Substitutions in a minibinder against an EVE domain protein

The target was an EVE domain-containing protein from Alphaproteobacteria.

Target sequence: MAKWLVKSEPNVWSWDDQVKKGTESWDGVRSAQALNNMREMKAGDSVFFYHSNKGLEIVGICSVAKEFYDDPGDPKSGLVDLKTERPLPRPVTLKEIKADGRFDDLALVRQSRLSVMPVTDEHWDALMTMAETNEG

Starting binder sequence: PEPAYLRLLKEGKIRNIDDILFDDEEEFGFTAADLREYREALEHEGEEPQELTEEEREYFERRIRELQ

All structures and binding effects described here were predicted by computer, and none was measured in a laboratory.

The first mutant combined K13->L, L42->S, E45->F and E48->R, and was predicted to weaken binding. Position 42 lay in the binder's third helix and the others in loops. Neither the starting binder nor the mutant could be placed reliably on the target, so no contacts explained the result. The starting binder remained the current lead.

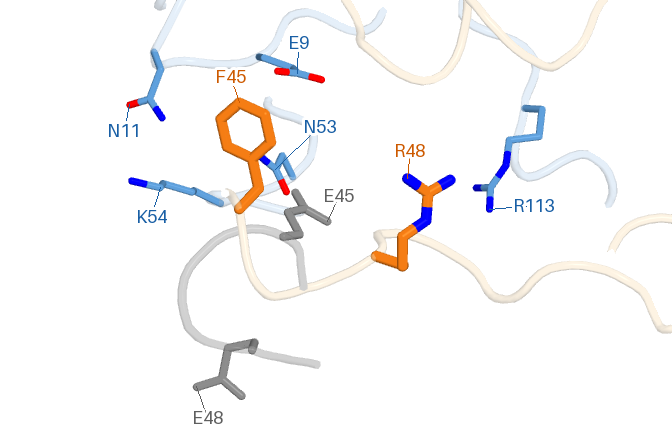
E45->F and E48->R near target E9, N11, N53, K54 and R113, with old side chains in gray, new ones in orange and target residues in blue. The close-ups each come from a single predicted structure, whose polar contacts are dashed; the discussion ignores those that don't recur across predictions.

L42->E, tried alone, was predicted to be harmful. It put a charge in place of a hydrophobic helix residue, but with the binding position still uncertain, the cause was unclear. It was dropped.

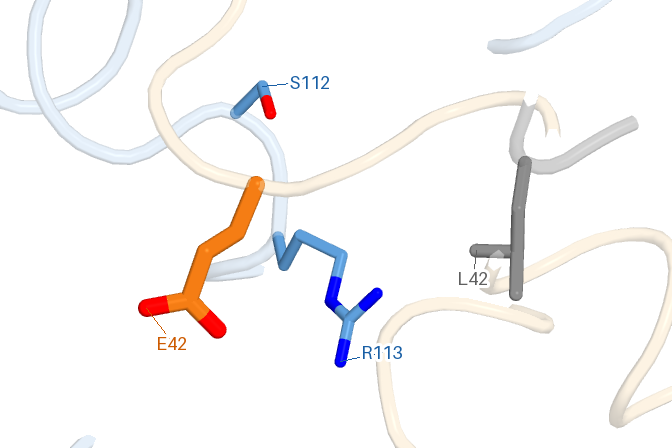
L42->E beside target S112 and R113.

Together, D19->L, L42->P and E47->K were predicted to be damaging. Proline tends to disrupt helices, while the loop substitutions removed one negative charge and reversed another. Any of these could have mattered, and no dependable model of the complex distinguished them. None was kept.

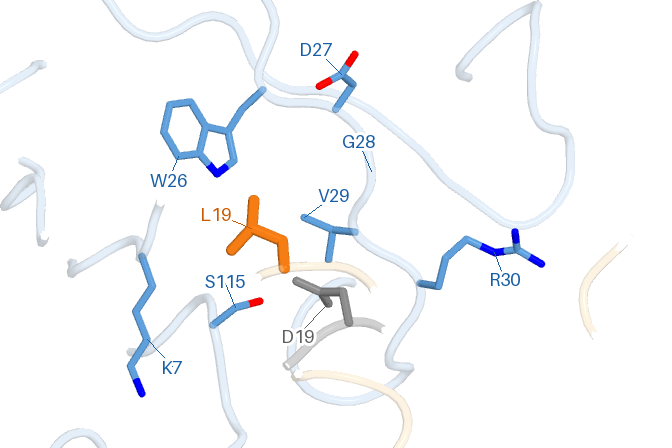
D19->L with target K7, W26 to R30, and S115.

The loop substitution L21->M was predicted to be tolerated, leaving binding about the same. It exchanged similarly sized hydrophobic side chains, and the binder still had no settled place on the target. The current lead did not change.

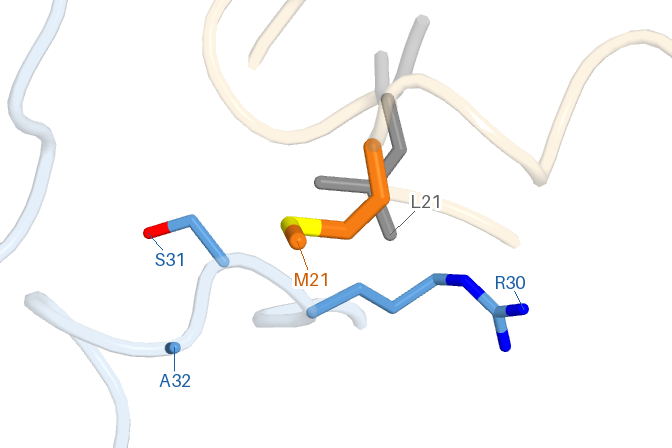
L21->M next to target R30, S31 and A32.

D18->H, in the same loop, was predicted to strengthen binding. For the first time the binder took up a well-defined position, with H18 resting against target R113 and hydrogen bonding to its backbone. A histidine ring can lie along an arginine side chain while offering a polar nitrogen, which may have helped anchor the loop. This mutant became the current lead.

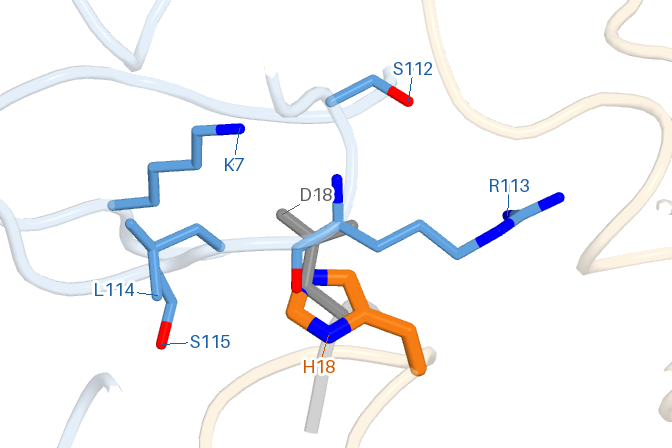
D18->H among target K7 and S112 to S115.

The combination of L21->I, E47->V and E51->A was predicted to be harmful, and the defined binding position disappeared. Among these loop residues, L21 had made no consistent contact, E47 had leaned on target L56, and E51 had grazed target R113. Removing glutamates near a basic part of the target may have cost attraction, though no single substitution could be blamed. All were discarded.

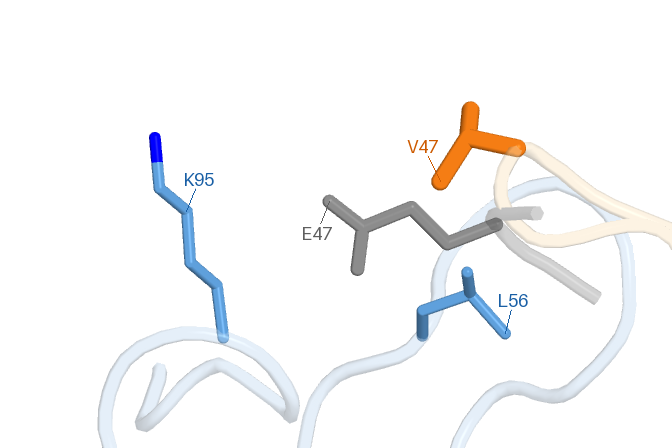
E47->V near target L56 and K95.

R15->F was predicted to weaken binding severely. From its loop, binder R15 had formed salt bridges with target E24 and D27, lain against W26 and G28, and hydrogen bonded to the backbone of D27 and G28. Phenylalanine could not pair with the acids, and the mutant had no reliable placement. The binder seemed to need a positive charge facing this patch, and the current lead kept its arginine.

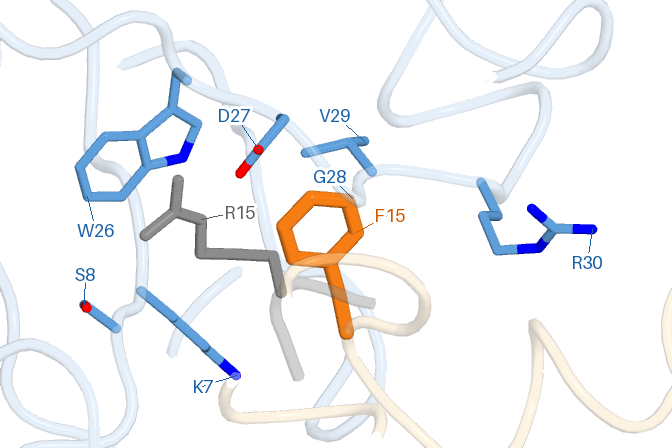
R15->F with target K7, S8 and W26 to R30.

A mutant carrying G12->Y, E27->Q and L42->V, each in a different helix, was predicted to be advantageous. Binder G12 had skimmed target D27 and G28, whereas Y12 made no lasting contact. Binder E27 had formed salt bridges with target R30 and K76 but also sat close to the like-charged D74, and Q27 did neither. V42 only brushed target R113, where leucine had packed against it.

Elsewhere, binder R15 gained contact with target E24 and S25, and binder D19 with target V29. Binder L9 and E45 moved away from target E9, and binder E47 left target L56. Relief of repulsion between acids may have contributed, but the gain could not be assigned to one substitution. All three entered the current lead.

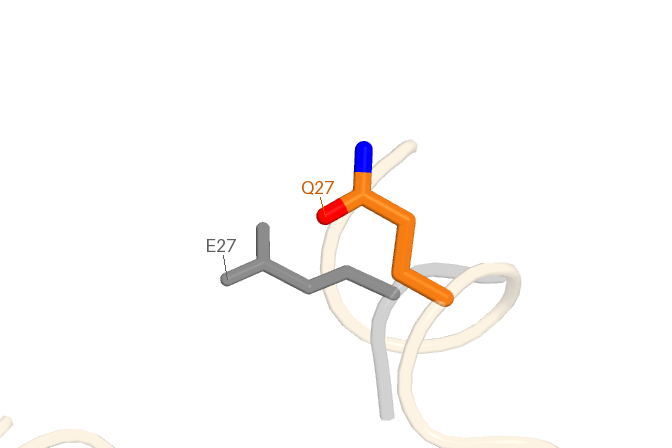
E27->Q, with no target residue close enough to be drawn.

The loop substitutions D19->R, E47->D and T53->R were together predicted to be damaging. Binder D19 had nestled against target V29 and R30, hydrogen bonding to S115 and the backbone of R30 and S31. R19 bonded to the backbone of target G28 instead and brought a positive charge close to R30. Likewise, R53 kept threonine's contact with target R113 but set like charges side by side. D47 traded contacts with target K95 for packing against L94 and K98 and a salt bridge with K98. Repulsion and lost hydrogen bonds were plausible causes, and the mutant was set aside.

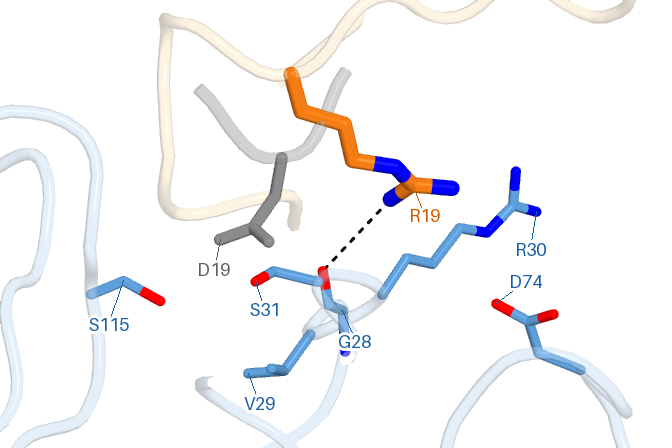
D19->R with target G28 to S31, D74 and S115.

N16->G was predicted to weaken binding. This loop asparagine had packed against target K7 and S115 and hydrogen bonded to S52 and the K7 backbone, while glycine made only glancing contact with target E9. Neighboring contacts also shifted, with binder R15 packing against target G28 rather than E24. Removing the side chain probably left a gap and loosened the loop, so N16 stayed.

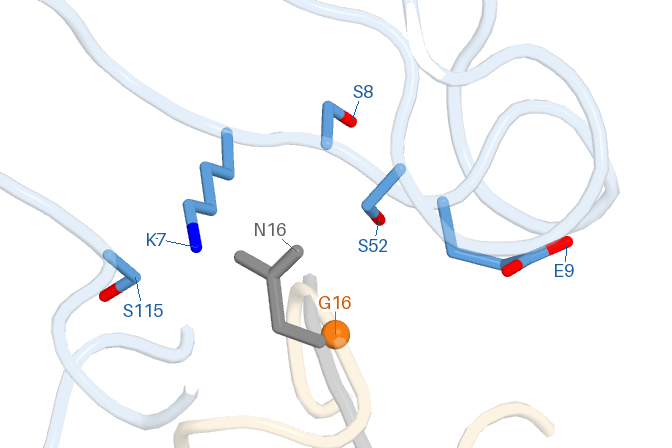
N16->G among target K7, S8, E9, S52 and S115.

On its own, D19->L was predicted to be highly damaging, and the binder lost its defined position. Leucine is close to aspartate in size, but its side chain could not make the hydrogen bonds around target R30, S31 and S115. This suggested that the site needed polar atoms as well as a suitable shape. D19 was retained.

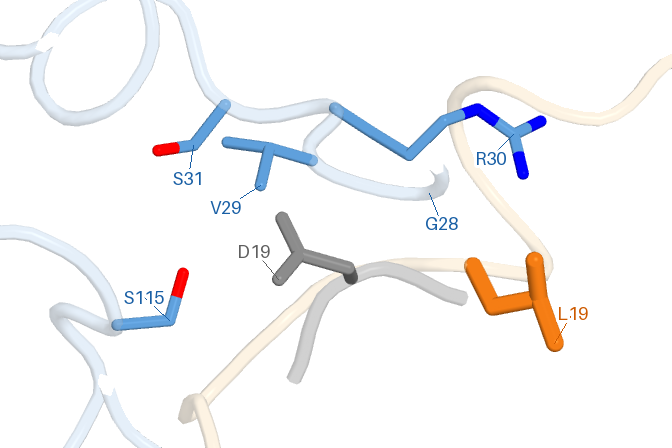
D19->L facing target G28 to S31 and S115.

L6->M, in the first helix, was predicted to be helpful. Methionine lay against target E9 and N11 just as leucine had, and binder N16 lost its contacts with target K7. The flexible, unbranched chain may have fitted the surface better, although the contacts did not account for the gain. M6 joined the current lead.

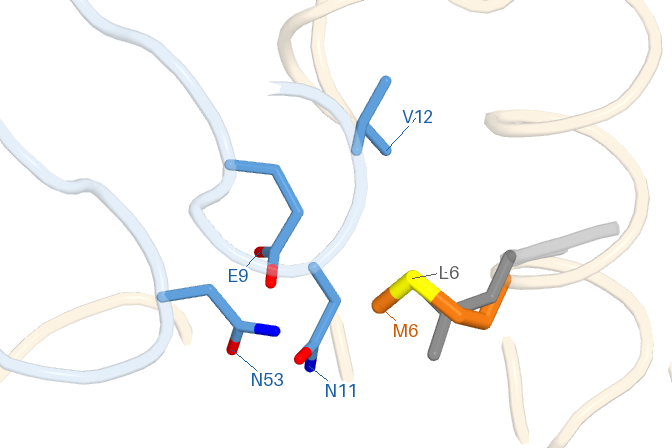
L6->M beside target E9, N11, V12 and N53.

Four loop substitutions, K13->R, R15->F, Q50->N and E51->R, were jointly predicted to strengthen binding. Binder K13 had only skimmed target D27 and G28, but R13 formed salt bridges with target E24 and D27, the role previously held by R15. F15 settled against target S8, V12, W13, W26 and D27 and preserved a backbone hydrogen bond with E9. N50 kept glutamine's hydrogen bond to target S112 and packed against R113 instead of bonding to it. Position 51 still bonded to target R113 through its own backbone. Binder H18 gained a hydrogen bond to target R113, while binder N16 lost its bond to target S52.

R15->F had been very harmful alone in an earlier lead. A reasonable inference was that R13 now satisfied the acidic patch, freeing position 15 to place a ring against hydrophobic residues. No mutant tested that pair in isolation, and all four substitutions were carried forward.

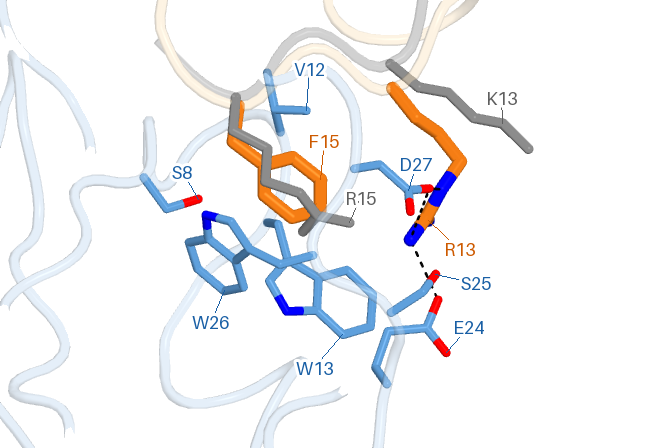
R15->F and K13->R with target S8, V12, W13 and E24 to D27.

E47->D alone was predicted to be strongly harmful. Binder E47 had rested on target K95 and formed a salt bridge with K98. Aspartate kept that bridge but packed against L94 and K98 instead, while binder H18 lost a hydrogen bond to target R113 and N50 lost its packing there. The shorter side chain may have pulled the loop out of position, though these shifts only partly explained so large an effect. Glutamate was kept.

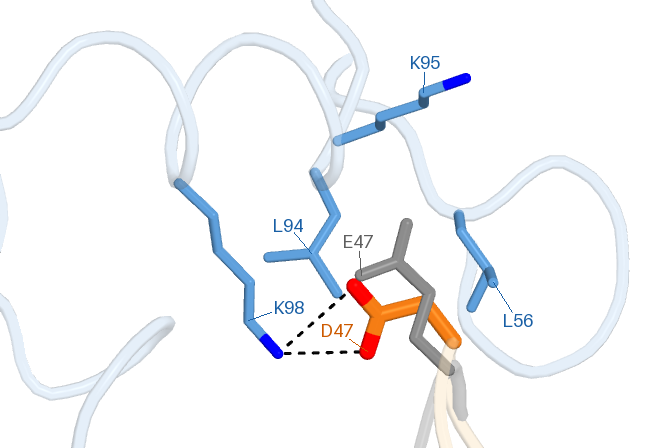
E47->D near target L56, L94, K95 and K98.

E56->F, in the fourth helix, was predicted to weaken binding greatly. Binder E56 had formed a salt bridge with target R113, which phenylalanine hardly reached. Farther away, binder D19 lost its hydrogen bond to target S31, and binder D23 and E47 lost their salt bridges with target K76 and K98. The charge pair at R113 therefore seemed to steady the wider interface. The current lead was unchanged.

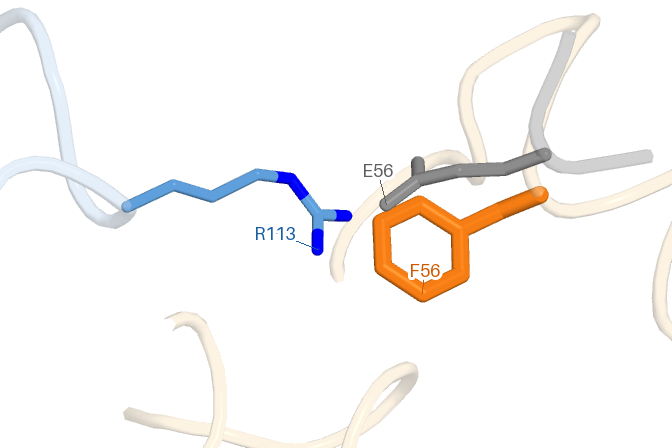
E56->F opposite target R113.

E25->Q, in the second helix, was predicted to be advantageous. Neither side chain touched the target consistently, so contacts offered no explanation. Removing a charge from the binder's acidic run of D23 to E26 might have eased internal repulsion. The mutant became the current lead.

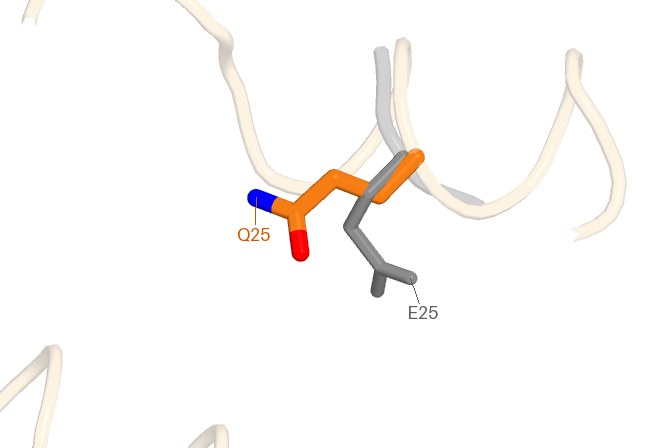
E25->Q, with no target residue near enough to appear.

Combining R13->Y, I14->V, D23->E and E45->D was predicted to be very damaging, and no reliable placement remained. Binder R13 had paired with target E24 and D27, and I14 had lightly touched target V12, G28 and R30. Binder D23 had paired with target K76, and E45 had lain against target N53 and bonded to its backbone. Tyrosine removed the charge facing the acidic patch, echoing the lone R15->F mutant, but the other substitutions altered side-chain length and could also have contributed. None was adopted.

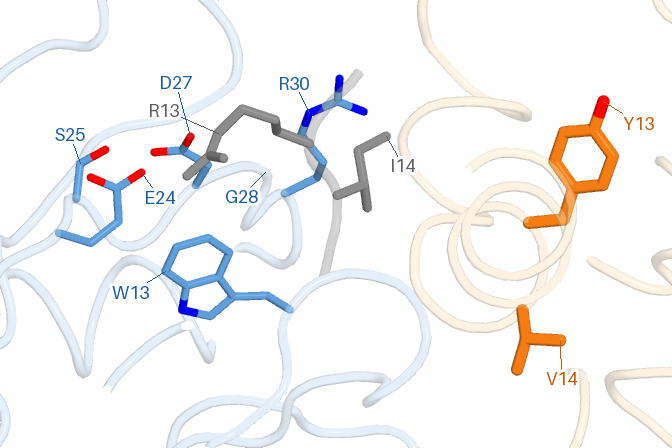
R13->Y and I14->V with target W13, E24, S25, D27, G28 and R30.

D19->M was predicted to be severely harmful, again leaving the binder without a defined position. Methionine, though more flexible than leucine, was no better a replacement for the hydrogen bonding around target R30, S31 and S115. The leucine, arginine and methionine mutants were all consistent with a need for a short, acidic hydrogen-bond acceptor here, and D19 stayed.

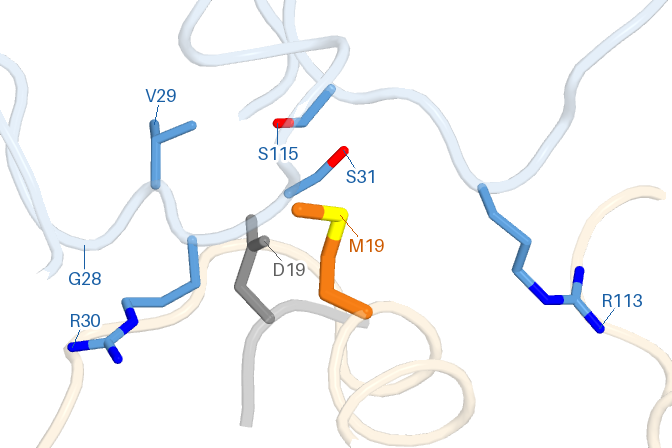
D19->M among target G28 to S31, R113 and S115.

M6->Y was predicted to weaken binding sharply. Binder M6 had fitted against target E9 and N11, whereas the tyrosine mutant could not be positioned with confidence. Since both leucine and methionine had been accommodated, the rigid ring was perhaps too bulky. The substitution was rejected.

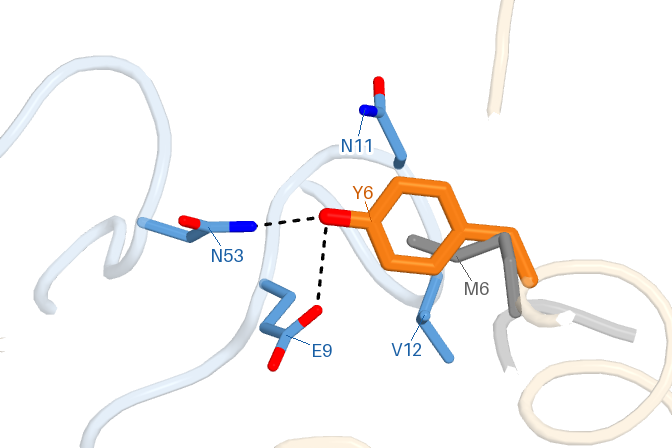
M6->Y beside target E9, N11, V12 and N53.

The best design overall was the lead reached with E25->Q. It carried L6->M, G12->Y, K13->R, R15->F, D18->H, E25->Q, E27->Q, L42->V, Q50->N and E51->R. It had a confidently modelled interface and was predicted to bind far better than the starting binder.

Final binder sequence: PEPAYMRLLKEYRIFNIHDILFDDQEQFGFTAADLREYREAVEHEGEEPNRLTEEEREYFERRIRELQ

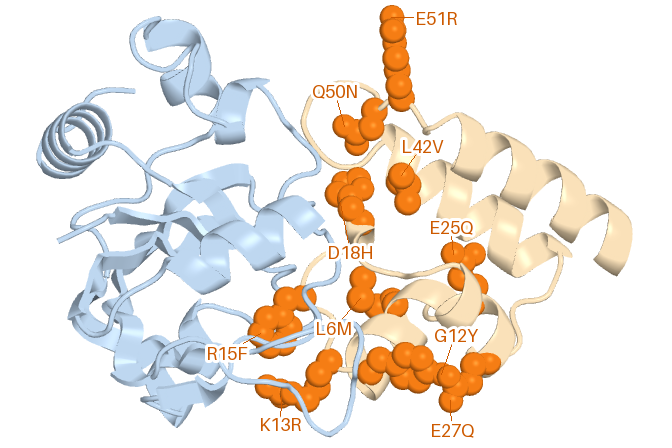
The whole final complex, with the target in pale blue, the binder in pale orange and side chains that differ from the start as orange spheres.

The predictions favored a binder whose loop from position 13 to 19 matched several kinds of target surface. They favored arginine at 13 facing target E24 and D27 and, with that charge in place, phenylalanine at 15 against target V12, W13 and W26. Asparagine suited position 16 beside target S115, histidine suited 18 against target R113, and aspartate suited 19, bonding to target R30, S31 and S115. In the first helix, flexible methionine was preferred at 6 against target E9 and N11, while binder L9 and K10 covered target V12.

Around this loop, the predictions favored acids facing the target's basic residues, notably a full-length glutamate at 47 by target K95 and K98 and glutamate at 56 for target R113. Binder D23 and D24 paired with target K76 and R30, and binder E45 and N50 bonded to target N53 and S112, although none of these was tested alone. The predictions argued against leaving the target's acidic patch without a positive partner, placing hydrophobic residues at binder positions 19 or 56, reducing 16 to glycine, shortening 47 or putting tyrosine at 6, and more tentatively against bringing arginines close to target R30 and R113.